# Design review: a minibinder against a Spirosoma DUF551 domain-containing protein

The starting design was a 68-residue minibinder that lay edge to edge with a strand of its target, a DUF551 domain-containing protein from Spirosoma. All structures and binding outcomes here were computed, not measured.

Target sequence: MKNIIATIPKSRFKTWELAERVVKRCDGEKWFWTLRMPRKPKNDPIGSLCYMVYNDQIRGYFDIIDVDEAKNWEWHQERQQEGFVLVLANWHPVFGLPEMAGFQGWRYTALRP

Starting binder: RYLAFPFDNFSLVFNLSGRVRASVRVERESDDTLRVRLRSGREVTLDENDPDFVDQILAVMDELEAQQ

A model of the two together, with the target as the first chain:
């Protein structure tokens, strides 16, 4: 399967340094980064990578370690969550890639380490 | 069971286990606010509009790991 790419929201992290301090803790055992999706990727995404854009720069990627139905995760929000969750872990920083504007949702990408 | 801290379509998720699972409480106070009662009995209010929000998340992450 192709890798995917999504954008970490600037509105929730004032600096990249703060965002990275959080995401680097996601070890896939105690802590996870997760991305909610309305539909699953076409092929099995497990073992592929999820790149993160923040403030118009590609900052790195996670391993995609699981995919699950959103309803199987007990969220502390009142609204029902339909769709799927990608479970992300093992942050790998990346440097020196061309700028890329942030965007909503997720896309397939040809990026490879 | 999981404790989730939302960041739009992302969430930071903690795998609650053992005694932490039984004693940690989370309550949504508003669209932007969570109240977390930790195993120690300490309560933390996490407000997305607080300039210290992410620093508070980092401190809660440290405390949850220490309690587990």
């Amino acid at each position: 399967m192709k890798n995917i790419i999504a954008t970490i929201p600037k509105s929730r992290f004032k600096t990249w340094e703060l965002a990275e301090r959080v995401v680097k803790r996601c070890d896939g055992e105690k802590w996870f980064w997760t991305l909610r999706m309305p539909r699953k990727p076409k092929n099995d995404p497990i073992g592929s990578l999820c790149y993160m854009v923040y403030n118009d720069q590609i900052r790195g990627y996670f391993d995609i370690i699981d995919v699950d139905e959103a309803k199987n995760w007990e969220w502390h929000q009142e609204r029902q969550q339909e769709g799927f969750v990608l479970v992300l872990a093992n942050w790998h920083p990346v440097f020196g890639l061309p700028e890329m504007a942030g965007f909503q949702g997720w896309r397939y990408t040809a990026l490879r380490p | 069971r999981y404790l989730a801290f939302p960041f739009d379509n992302f969430s930071l998720v903690f795998n609650l286990s053992g005694r932490v699972r039984a004693s940690v409480r989370v309550e949504r106070e508003s669209d932007d606010t969570l109240r977390v009662r930790l195993r120690s009995g300490r309560e933390v209010t996490l407000d997305e509009n607080d300039p210290d929000f992410v620093d508070q998340i980092l401190a809660v992450m440290d405390e949850l790991e220490a309690q587990q």

The binder's second strand paired with the target backbone through S11, V13 and N15. Its first strand reached target residues R12, F13 and W73 to H76, while its second helix covered target L18, R21, V22, R25 and W31. Each design changed one binder residue in the baseline, meaning the best design up to that point.

## 1. Design M61→D

With M61→D, recognition of the target was predicted to deteriorate sharply. The methionine, in the second helix, had rested against target R25 and W31. Aspartate kept touching W31, hydrogen-bonded to it and formed salt bridges with target R25 and K30, but the binder shifted and its first strand lost contacts with target E74 and H76. The new polar bonds apparently could not replace a long nonpolar side chain.

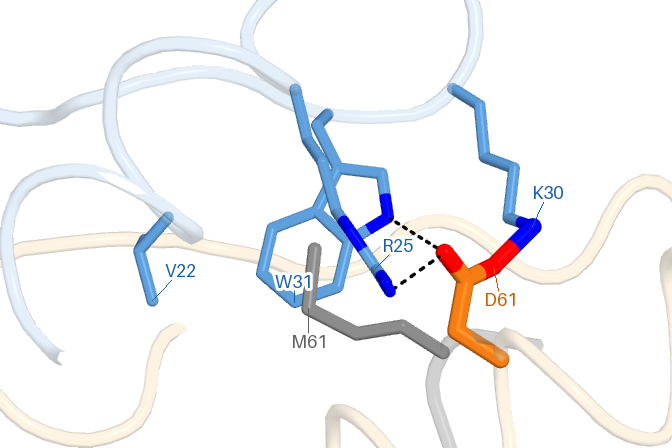
M61→D beside target R25, K30 and W31, with the old side chain gray, the new one orange and target residues blue. Only one of the repeated predictions is pictured each time, with dashes for its possible hydrogen bonds; some don't hold up in repeat predictions, and the text doesn't count them.

## 2. Design L12→V

The binder with L12→V was a weaker predicted hit than the baseline. From the second strand, leucine had touched target V22, W31 and W33. The shorter valine kept both tryptophans but missed V22, which suggested that this hydrophobic pocket needed leucine's reach.

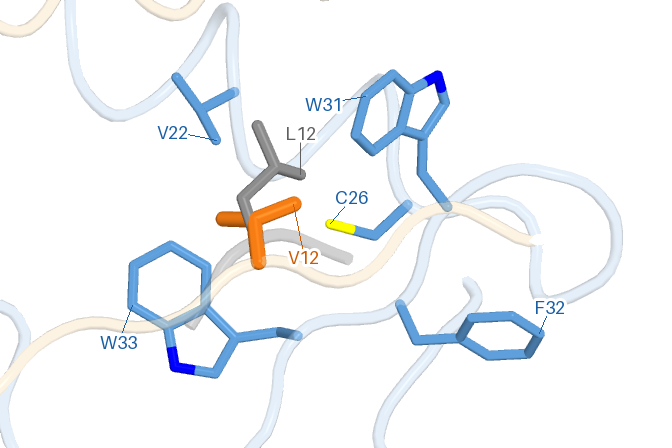
L12→V among target V22, W31 and W33.

## 3. Design F7→Y

F7→Y amounted to a large downgrade in modelled binding. The phenylalanine, on the first strand, had nestled among target R12, F13 and W33, whereas tyrosine retained only R12. The added hydroxyl probably kept the ring from settling against the two aromatics.

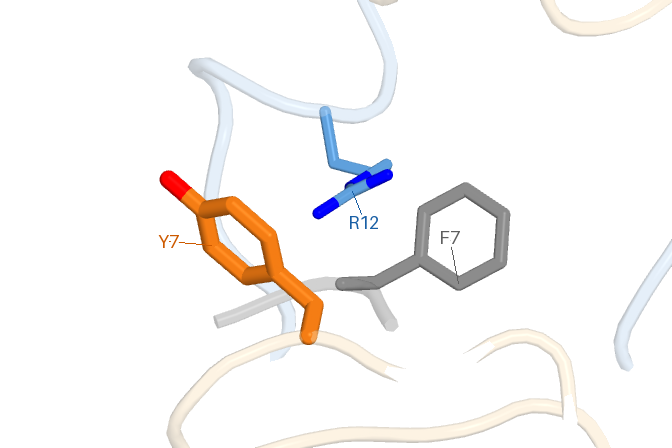
F7→Y near target R12, with the old binder laid onto the new pose.

## 4. Design L34→G

Once L34→G was made, predicted recognition fell steeply. This fourth-strand leucine had only grazed target H76, and glycine made no lasting contact. So small a direct loss hardly explained the result. Glycine may have loosened the binder's own sheet, as the first strand also let go of target E74 and H76.

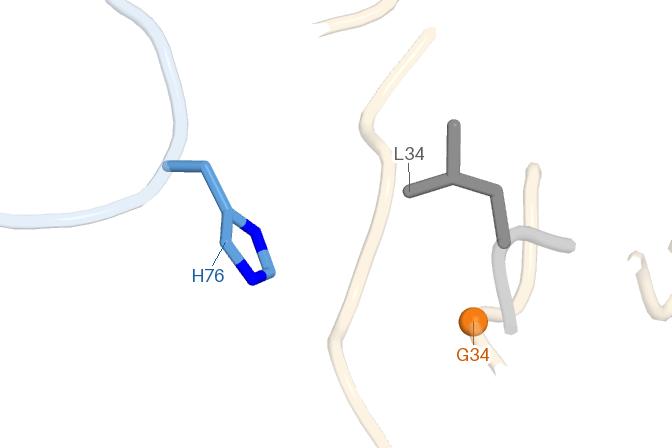
L34→G near target H76.

## 5. Design L58→M

The L58→M binder came out as a weaker hit than the baseline in the prediction. Leucine, in the second helix, had leaned on target R21 and V22. Methionine kept R21 but traded V22 for R25, and binder F7 lost its aromatic partners. A branched side chain seemed to fit this spot better than a flexible one.

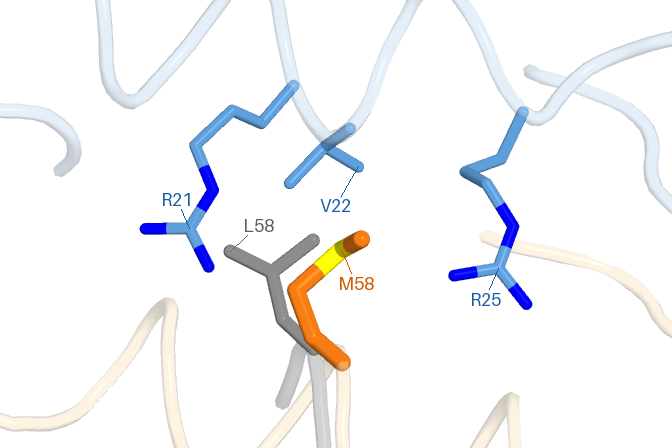
L58→M against target R21, V22 and R25.

## 6. Design Y2→E

Y2→E counted as a major downgrade to predicted binding. The first-strand tyrosine had lain against target W73 and made a backbone hydrogen bond with target H76. Glutamate held no stable contact, likely because a carboxylate offered the tryptophan little surface to pack against.

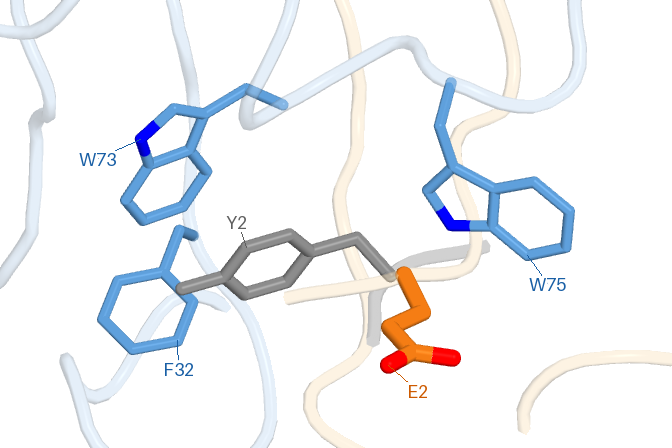
Y2→E near target F32, W73 and W75.

## 7. Design M61→F

After M61→F, recognition was expected to worsen greatly. Phenylalanine kept methionine's contact with target W31 but lost target R25, and binder F5 came away from W31. Taken with the aspartate result, this suggested that the site needed a slender, flexible hydrophobic chain, which a rigid ring could not mimic.

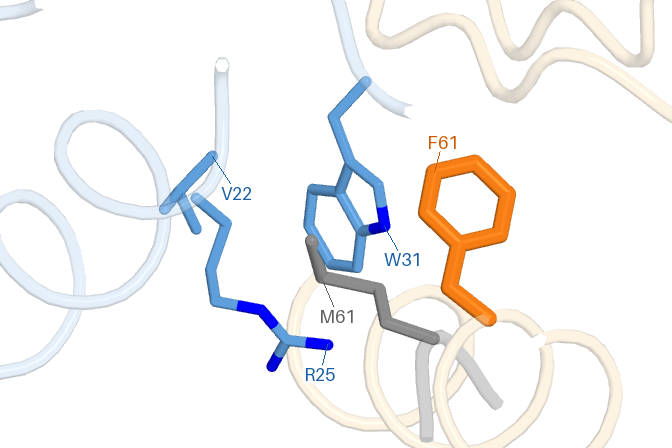
M61→F beside target V22, R25 and W31.

## 8. Design L58→A

The binder carrying L58→A was a far weaker predicted hit than the baseline. It could not be placed reliably on the target, so its contacts were unknown. Alanine was presumably too short to cover target R21 and V22. As with methionine, leucine's particular shape appeared to matter.

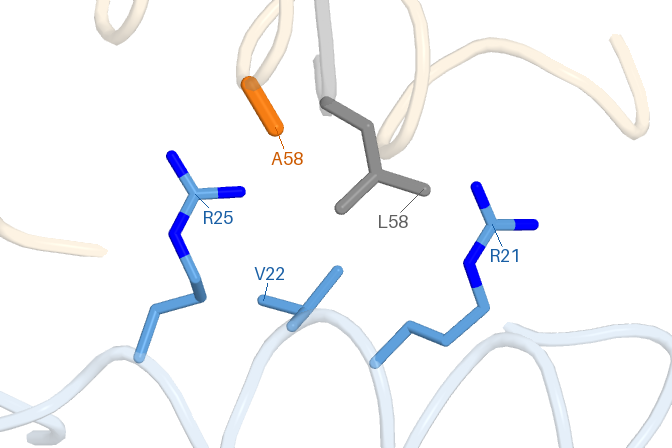
L58→A near target R21, V22 and R25, with the variant laid onto the earlier design's pose.

## 9. Design F7→L

F7→L was a severe downgrade to computed binding. Like tyrosine, leucine kept target R12 and lost target F13 and W33. Hydrophobicity alone seemed insufficient where a flat, nonpolar ring had fitted.

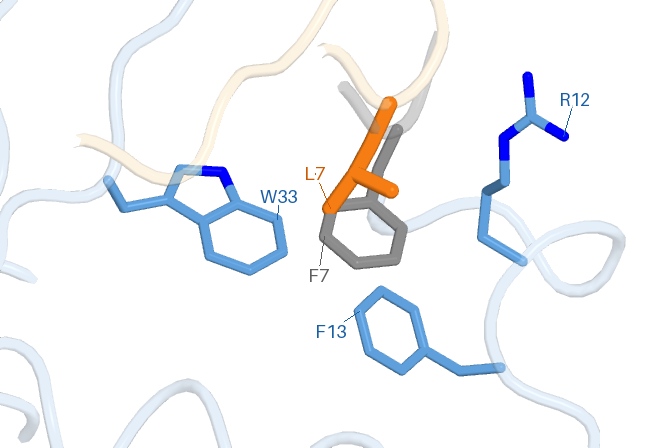
F7→L among target R12, F13 and W33.

## 10. Design V13→P

With V13→P in place, modelled recognition deteriorated badly. Valine had paired backbones with target F32 while its side chain touched target F32, T34, W73 and W75. Proline touched only target W31, and the binder moved. Lacking an amide hydrogen, proline probably disrupted the strand pairing.

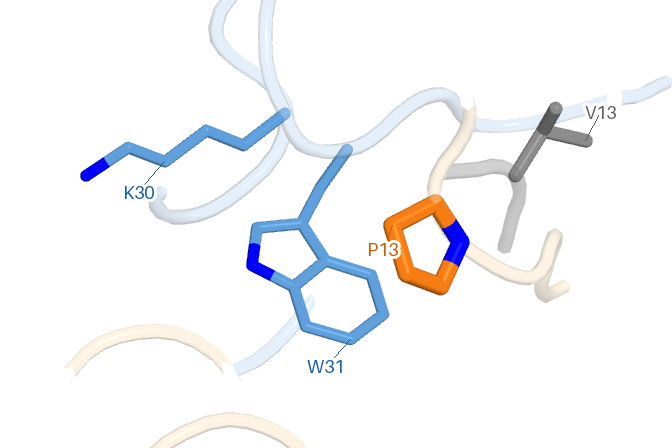
V13→P near target K30 and W31, with the old binder laid onto the new pose.

## 11. Design V54→L

The V54→L binder was predicted to be a much weaker hit than the baseline. Both side chains reached target F13 and L18 from the second helix, so the partners at this position did not explain the drop. Binder F7 did lose F13, hinting that the larger leucine crowded its neighbours.

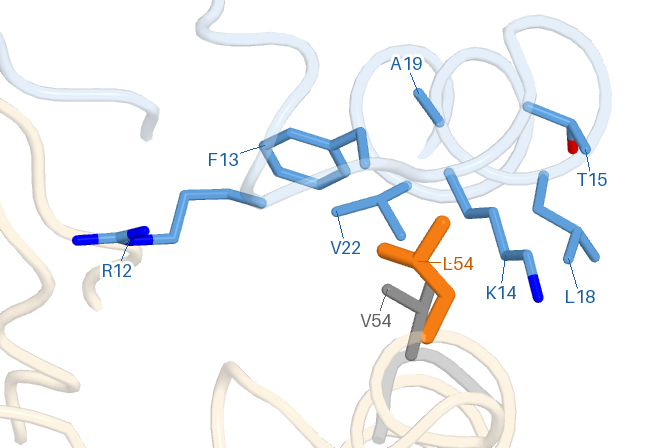
V54→L beside target F13, L18 and V22.

## 12. Design L12→K

L12→K registered as a large downgrade in predicted binding. No dependable binding arrangement emerged. Lysine would have put a charge where leucine met target V22, W31 and W33. Together with valine, it pointed to a pocket that required both sufficient size and nonpolar character.

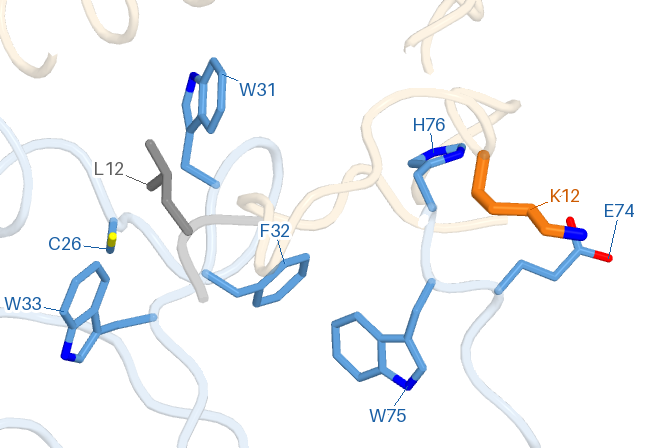
L12→K near target W31, F32 and W33, with the variant laid onto the earlier design's pose.

## 13. Design L64→Y

Following L64→Y, recognition was computed to decline markedly. Leucine, late in the second helix, had touched target W31. Tyrosine kept that contact and added target K30, but binder F5 lost W31 and binder R1 lost target E74. The bulky ring may have upset the packing around the tryptophan.

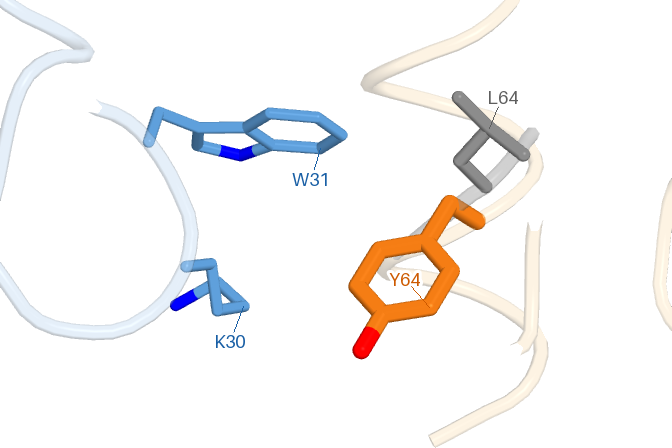
L64→Y beside target K30 and W31.

## 14. Design S11→E

The binder with S11→E was a stronger predicted hit than the baseline. Serine had hydrogen-bonded only to target T34. Glutamate preserved that backbone pairing, packed against and hydrogen-bonded to target W75, and formed a salt bridge with target R79. Its length and charge apparently engaged partners that serine could not reach. This design became the baseline.

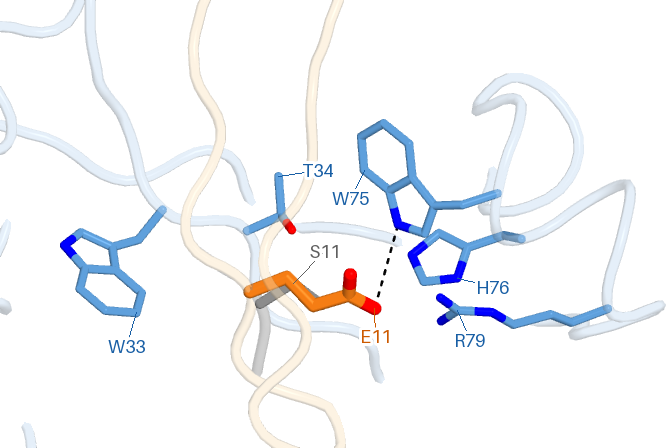
S11→E among target T34, W75, H76 and R79.

## 15. Design F7→L with E11

On the new baseline, F7→L was a heavy downgrade to modelled binding. Leucine kept target R12 and F13 this time but still missed target W33. All the replacements tried at this position had lost W33, suggesting that phenylalanine's contact with it was important.

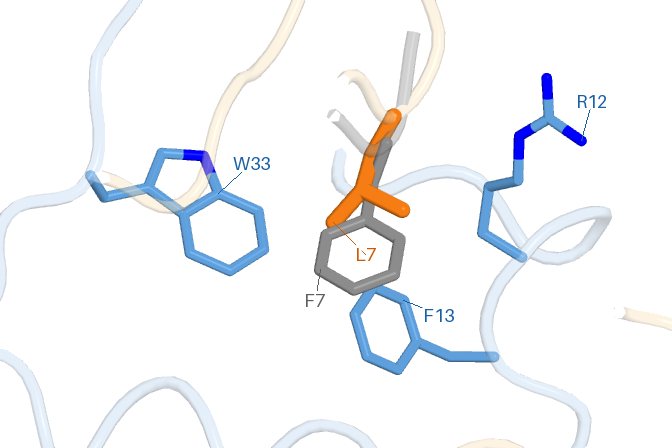
F7→L among target R12, F13 and W33.

## 16. Design R1→G

With R1→G, recognition was predicted to improve. The N-terminal arginine had formed a salt bridge with target E74 in the starting design, but only brushed it in the E11 baseline. Glycine made no persistent contact. Farther away, binder V54 gained target V22 and binder L58 gained target R25. The helix may have seated more closely, though the contacts did not show why. G1 was carried forward alongside E11.

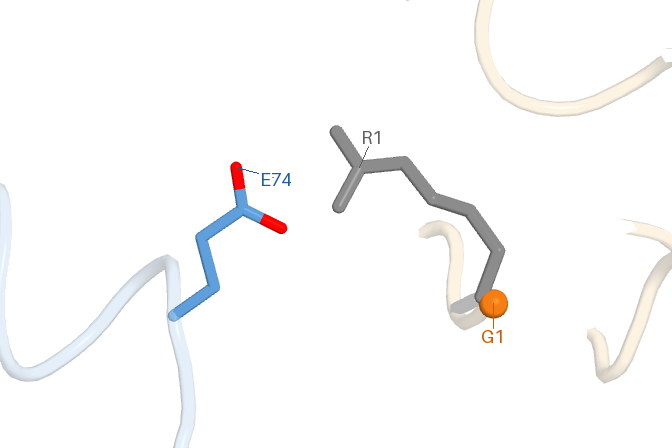
R1→G near target E74.

## 17. Design E48→K

The E48→K binder was a far weaker hit than the baseline by prediction. This loop glutamate had formed a salt bridge with target R12. Lysine set a positive charge beside that arginine, and binder F7 lost target F13 and W33. Repulsion probably unsettled that end of the interface.

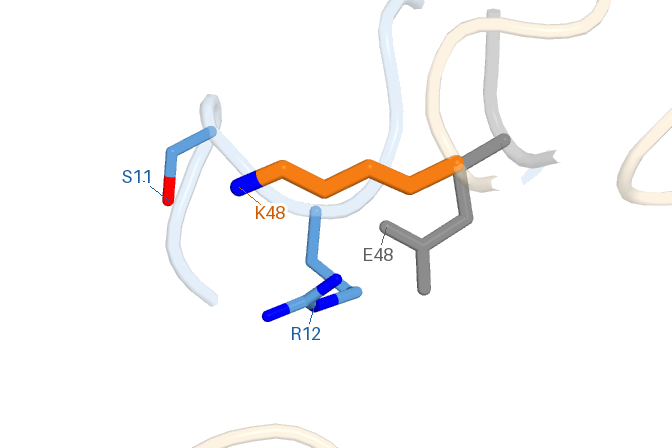
E48→K beside target S11 and R12.

## What the predictions favor

The best design overall combined S11→E and R1→G. It had a confidently modelled interface and was predicted to bind far better than the starting design.

Final binder: GYLAFPFDNFELVFNLSGRVRASVRVERESDDTLRVRLRSGREVTLDENDPDFVDQILAVMDELEAQQ

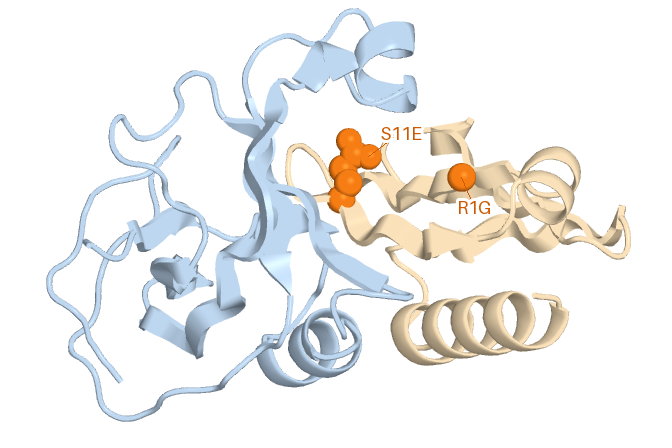
The final complex, with the target pale blue, the binder pale orange and the side chains changed from the start shown as orange spheres.

The predictions favored an unbroken strand pairing, with binder E11, V13 and N15 bonded to the backbone of target T34, F32 and K30. Around it they preferred closely fitted hydrophobic side chains on the binder: phenylalanine at 7 against target F13 and W33, leucine at 12 against target W31 and W33, and tyrosine at 2 against target W73. Along the helix, V54, L58 and M61 outperformed every replacement tried, as did L64. Binder F10 also packed extensively but was never varied.

Acidic side chains were favored at the rim, with binder E11 facing target R79 and binder E48 facing target R12. Binder D8, D55, D62 and E65 made further salt bridges, though these went untested. Position 1 needed no side chain once E11 was present.

The predictions argued against charge at the packed binder positions 2, 12 and 61, extra bulk at 54, 61 and 64, and shorter side chains at 12 and 58. They also disfavored proline in the pairing strand, glycine at binder position 34, and lysine at 48 beside target R12.